# Mutating a minibinder against an OsmC family protein

The target is an OsmC family protein from Alistipes: MTEKVTLEIAPDGGYRILDGRTCDRMTPRELLLLAAARCAAETALMIMHKEQLTPRHFEITSSGSLTDEAAPIEPSFGSFHLVYRIECASEEEQAKAGRAVRLTQEKYCGMVRMLARIAPVTHETAVVTTQPAGA

The starting minibinder is: MRYLLTIEILDEEGRLVVHVEVELDADGEVLSMDIFAKGASLERHRDVIASNVRRARRRVREEAAQ

Predicted starting complex, target first:
Amino acid sequence: MTEKVTLEIAPDGGYRILDGRTCDRMTPRELLLLAAARCAAETALMIMHKEQLTPRHFEITSSGSLTDEAAPIEPSFGSFHLVYRIECASEEEQAKAGRAVRLTQEKYCGMVRMLARIAPVTHETAVVTTQPAGA
Amino acid sequence: MRYLLTIEILDEEGRLVVHVEVELDADGEVLSMDIFAKGASLERHRDVIASNVRRARRRVREEAAQ
């Protein structure tokens, strides 16, 4: 069983929860996923801005697989997975976005490092470019 | 005017596991689609590919309307 939270990230670092929920309608486990997604996205966006890349669209999904527990034991997350979806203006920007995600996951995001002490953390990146075709 | 959509899906190690090239016309209609994927990666990522094609089609239509 898997729980997930998806954020759309604005160029200025603001975000919205894609399904439109407010935080008071989310479980504590979902709020943990939200925090992980937000931290990872802020870190990746900061790195992308340092590389002079502003994505045209940025979504991040943070998900966790639940342990199998019998009531009254509350389940916890046995693993985490983050999916970055980044739209760029060019293929050069795709490489920058990919590097930003790798640096976020491997080095700079404190929430990812903290979660990794609890359970396996995995990720994947979808980088997308739409541009005029050459004549 | 034609547009090229490129989707690249990378694993944790930065290795390319799916590469998609889609050619779109100015109305956002798909003229061609070429998919290169390792093993079962296409099946695994079918939804991500579809959602990004839909988004790109919408963006092309929006640019044509300006």

Every structure and every effect on binding described here comes from computation, with nothing measured in an experiment.

Round 1. Q: What does L4I do in the binder's first strand? A: Predicted binding is about the same, so the parent sequence stays. Both residues make a backbone hydrogen bond with target Q131, and isoleucine adds a contact with target A133 to no clear benefit.

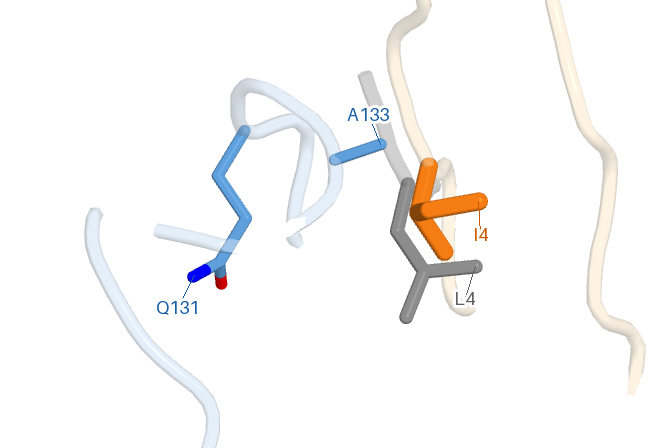
L4I beside target Q131 and A133, with the old side chain gray, the new one orange and target residues blue. The close-ups each come from a single predicted structure, whose polar contacts are dashed; the description keeps to bonds found in a majority of the models.

Round 2. Q: What about L4N, with V60N in the binder's helix? A: The pair comes out behind in the prediction and is dropped. N4 contacts the target just as I4 did, while N60 loses valine's faint touch on target T130. Binder L5 gains target V128, and binder Y3 loses target Q131. Asparagine generally suits strands and helices poorly, so either mutation could be responsible.

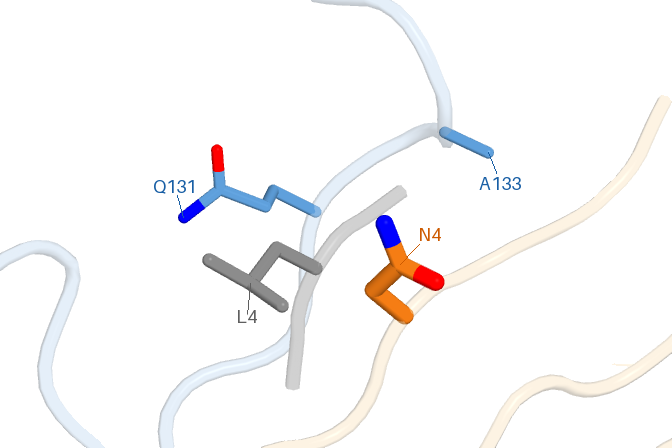
L4N with target Q131 and A133.

Round 3. Q: How do M33K, in the third strand, and V60I fare? A: They leave the prediction about level and are not kept. Position 33 has no steady target contact before or after, and I60 has none either. Binder Y3 trades target Q131 for T130, and binder R55 loses its hydrogen bond to target H57.

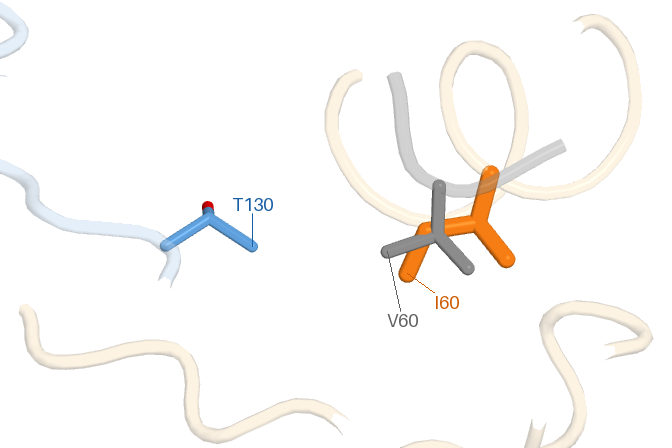
V60I with target T130.

Round 4. Q: What happens with T6R and L10I in the first strand? A: Predicted binding hardly changes, and the parent sequence stands. The binder shifts on the target, and the two positions lose their backbone hydrogen bonds to target T129 and T125. The contacts do not explain why this costs so little.

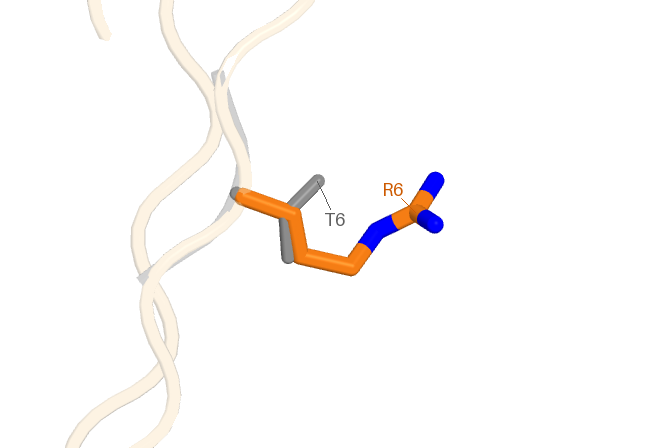
T6R, with the old binder laid onto the new pose.

Round 5. Q: What follows from D11N in a loop and V53I in the helix? A: Together they are predicted to strengthen binding, and both enter the parent sequence. Position 11 still only grazes target H123, position 53 still has no steady partner, and binder R55 loses contact with target H57. These contacts offer no explanation, and neither mutation can be credited alone.

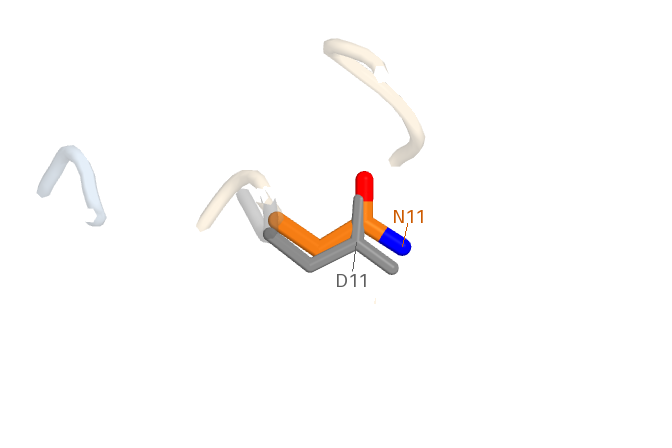
D11N, with no target residue near enough to draw.

Round 6. Q: How does N52F in the helix compare? A: It comes out ahead in the prediction and is carried forward. Asparagine hydrogen-bonds to target R85 and rests against R85 and V128. Phenylalanine gives up the bond but covers target R85, A126, V127 and V128. Nearby, binder L5 gains target T130, binder V48 gains target R85, and binder R55 regains its bond to target H57. The broad ring probably buries this largely nonpolar patch better than a small amide can.

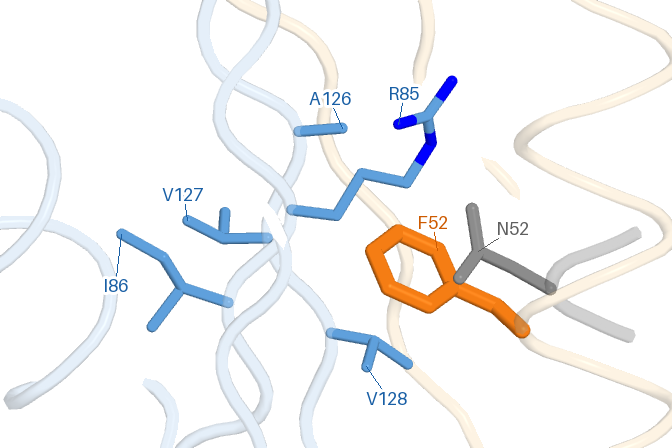
N52F with target R85, I86, A126, V127 and V128.

Round 7. Q: What does F52L do at the same spot? A: It is predicted to weaken binding, so F52 stays. Leucine keeps target R85 but loses A126, V127 and V128, and binder L5 slips off target T130. Being hydrophobic is apparently not enough here, and the ring's reach and shape seem to matter too.

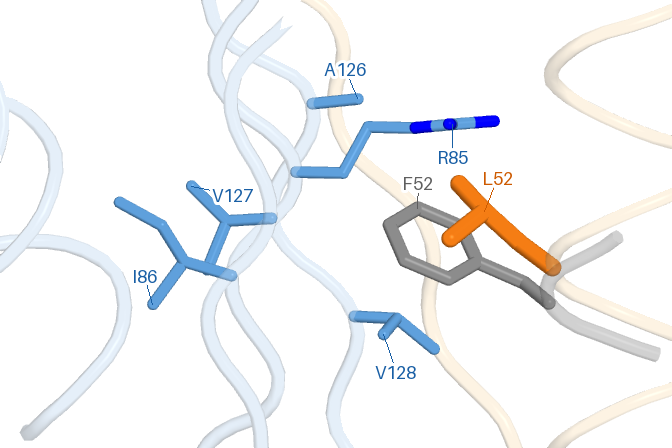
F52L with target R85, I86, A126, V127 and V128.

Round 8. Q: What about M1F at the binder's tip and I9V in the first strand? A: The prediction is a near tie, and neither is adopted. Position 1 moves from target P132 to A135. Valine, though one carbon smaller than isoleucine, still reaches target A126.

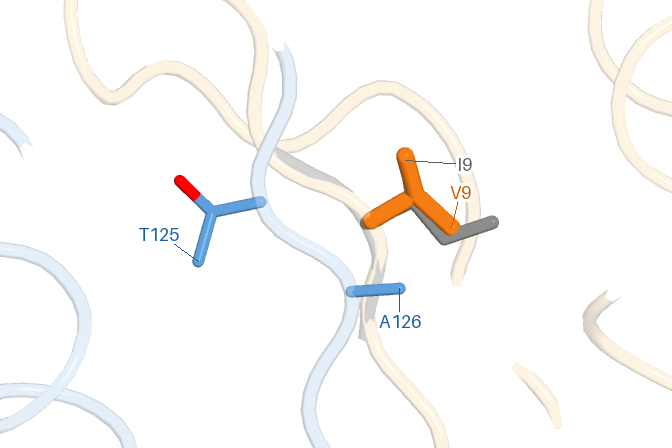
I9V with target T125 and A126.

Round 9. Q: How do L5H in the strand and R59Q in the helix fare? A: They come out far behind in the prediction and are discarded. In the parent sequence, L5 lies against target V128 and T130, and R59 forms a salt bridge with target E87. The mutant cannot be placed reliably on the target, so its contacts are unknown. A polar ring at a nonpolar contact, the lost charge, or both could be the cause.

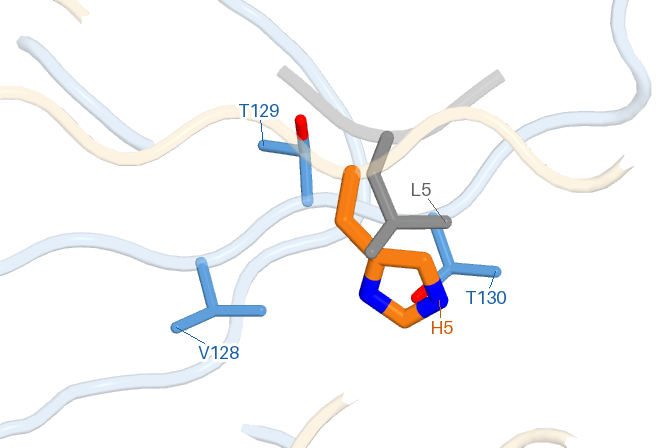
L5H with target V128, T129 and T130.

Round 10. Q: What is the effect of M1Q with E8N in the first strand? A: The pair is predicted to strengthen binding and joins the parent sequence. N8 keeps the backbone hydrogen bond with target V127 and adds a hydrogen bond to target Q94. Q1 only brushes target P132 and A133, whereas methionine sits against P132. The new bond is a plausible contributor, but neither mutation is tested alone.

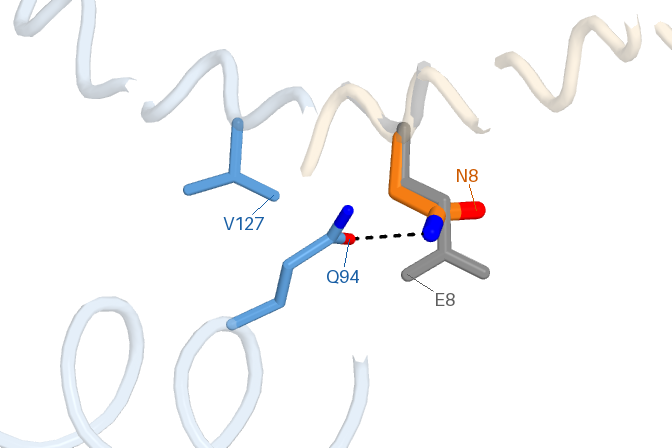
E8N with target Q94 and V127.

Round 11. Q: What happens with L4R and, in the helix, A56V? A: Predicted binding holds steady, and the parent sequence is retained. R4 preserves the backbone bond with target Q131. V56 settles against target T130, which alanine only skims, but binder L5 loses T130 and binder L10 loses its packing against target T125. The gain and losses may cancel.

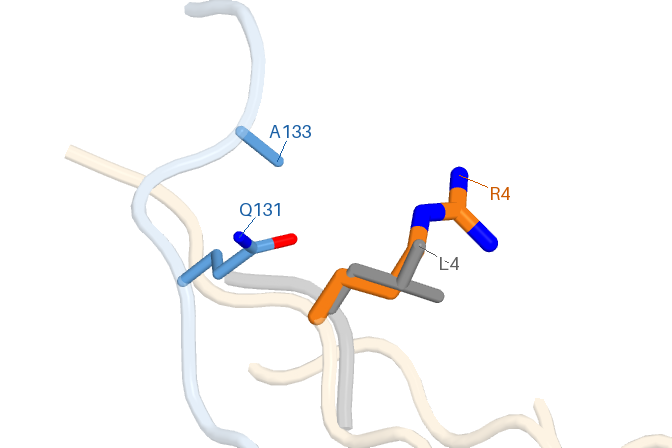
L4R with target Q131 and A133.

Round 12. Q: What does the loop mutation E13D do? A: It makes little difference to the prediction and is not kept. Both acidic side chains sit at the limit of contact with target R102. Binder L10 loses its packing against target T125, and binder E12 its hydrogen bond to the target H123 backbone, without evident cost.

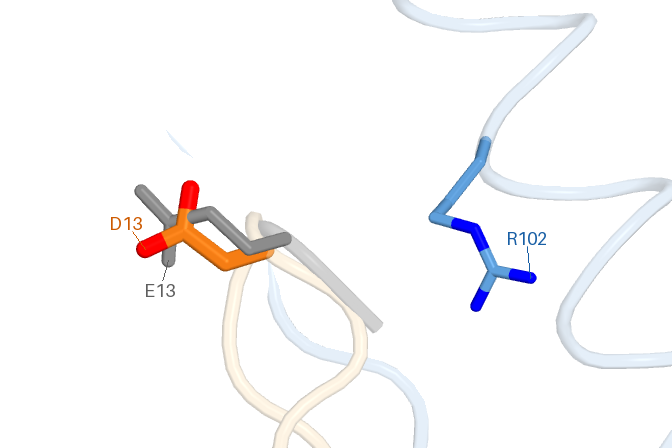
E13D with target R102.

Round 13. Q: And N8I together with E13K? A: They finish about even with the parent sequence in the prediction, so it stays. I8 keeps the backbone bond and swaps the hydrogen bond to target Q94 for packing against Q94 and V127, which may compensate. K13 remains only marginally in touch with target R102, perhaps why reversing the charge is tolerated.

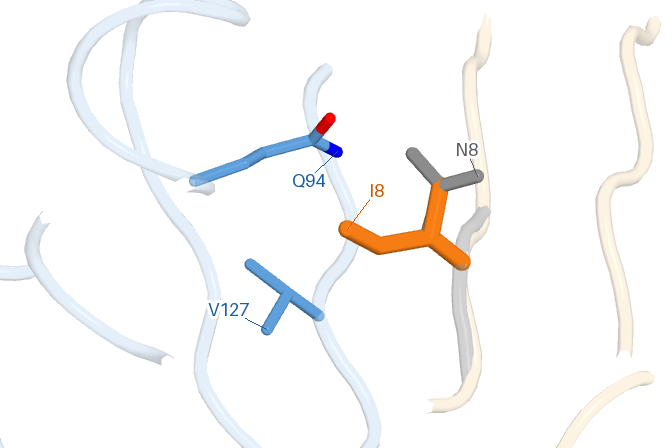
N8I with target Q94 and V127.

Round 14. Q: How does E13D combine with A56Y? A: The combination is predicted to weaken binding greatly and is dropped. E13D alone is neutral, which points to A56Y. Tyrosine hydrogen-bonds to target E87 and contacts E87, V128 and T130, yet binder F52 loses target V127 and binder H45 loses its packing against target E124. The bulky ring may wedge the helix out of position, whereas alanine and valine fit.

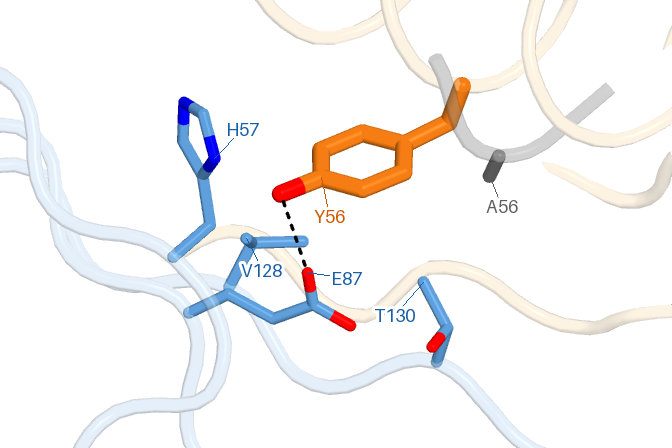
A56Y with target H57, E87, V128 and T130.

Round 15. Q: What do F52Y and R59K do in the helix? A: They come out behind in the prediction, and neither is kept. Y52 holds target R85, A126 and V128 but loses V127. K59 preserves the salt bridge to target E87 while sitting near the like charge of target R56. Binder L5 also loses target T130, and binder T6 its backbone hydrogen bond to target Q94. Either the added hydroxyl or the shorter lysine could be at fault.

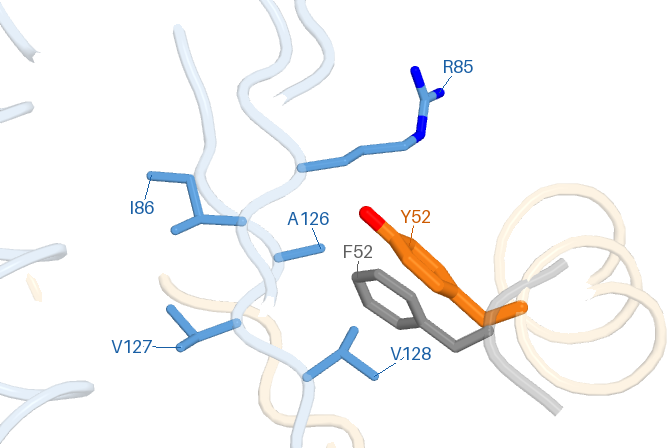
F52Y with target R85, I86, A126, V127 and V128.

Round 16. Q: What about Y3L and L10T, at opposite ends of the first strand? A: Predicted binding is essentially unchanged, as is the parent sequence. L3 meets target T130 as tyrosine does, and T10 keeps the backbone bond to target T125 without leucine's packing. Binder E12 gains a backbone-to-backbone bond with target H123, and binder R55 a salt bridge with target E87, with no net advantage.

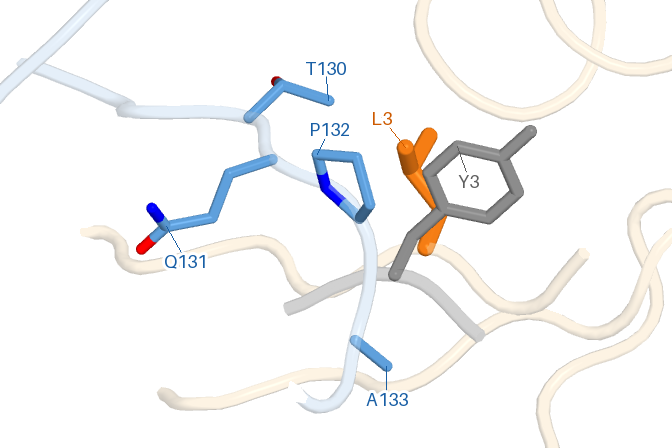
Y3L with target T130, Q131, P132 and A133.

Round 17. Q: How do R55Q and R59T in the helix compare? A: They are predicted to weaken binding and are set aside. R55 hydrogen-bonds to and leans on target H57, and R59 pairs with target E87, but neither replacement holds a steady contact. Binder L5 and F52 also lose target T130 and V127, respectively. The shorter, neutral side chains probably leave this end of the helix less well anchored.

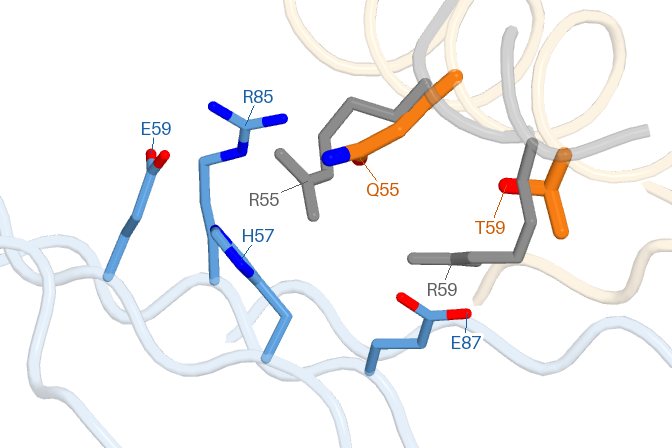
R55Q and R59T with target H57, E59, R85 and E87.

Round 18. Q: What happens with L4G and R55L? A: The prediction stays about level, and the parent sequence remains. Even glycine makes the backbone bond to target Q131, suggesting that this position works mainly through its backbone. L55 loses the hydrogen bond to target H57 but lies against H57 and E87, so a charge at position 55 seems dispensable while binder R59 is present.

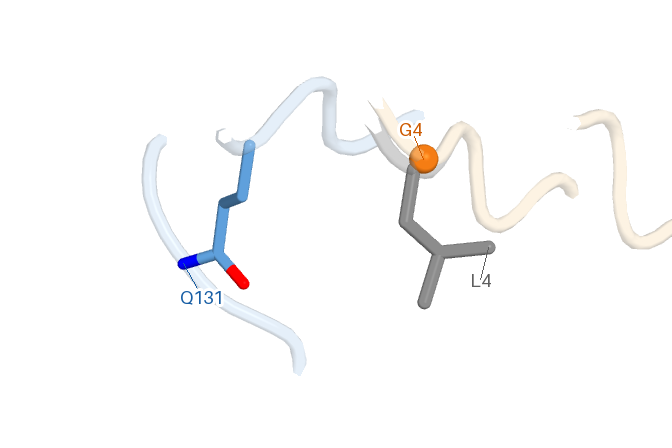
L4G with target Q131.

The best design carries M1Q, E8N, D11N, N52F and V53I. It comes out far ahead of the start in the prediction, with a confidently modelled interface.

Its sequence is: QRYLLTINILNEEGRLVVHVEVELDADGEVLSMDIFAKGASLERHRDVIASFIRRARRRVREEAAQ

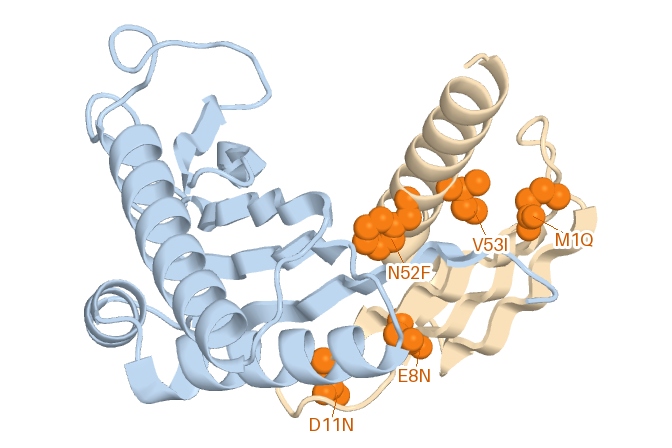
The whole final complex, with the target pale blue, the binder pale orange and side chains that differ from the start as orange spheres.

What does this target want from a binder? The predictions favor a strand that pairs with the target's own, with binder positions 2, 4, 6, 8 and 10 making backbone hydrogen bonds to target A133, Q131, T129, V127 and T125. Side chains are fairly free at binder positions 4 and 10, and position 8 can meet target Q94 with either asparagine or isoleucine. Between these positions, hydrophobic binder residues L5, I7 and I9 cover target T130, V128 and A126.

On the binder's helix, the clearest preference is phenylalanine at 52, spanning target R85 and A126 to V128. The predictions also favor a small residue at 56 and one at 55 that reaches target H57, such as arginine or leucine. Arginine at 59, opposite target E87, looks worth keeping, although it is never changed alone.

They argue against leucine at 52 and a bulky tyrosine at 56. Less certainly, because the mutations come in pairs, they disfavor histidine at 5, tyrosine at 52, asparagines at 4 and 60, and short neutral residues at both 55 and 59.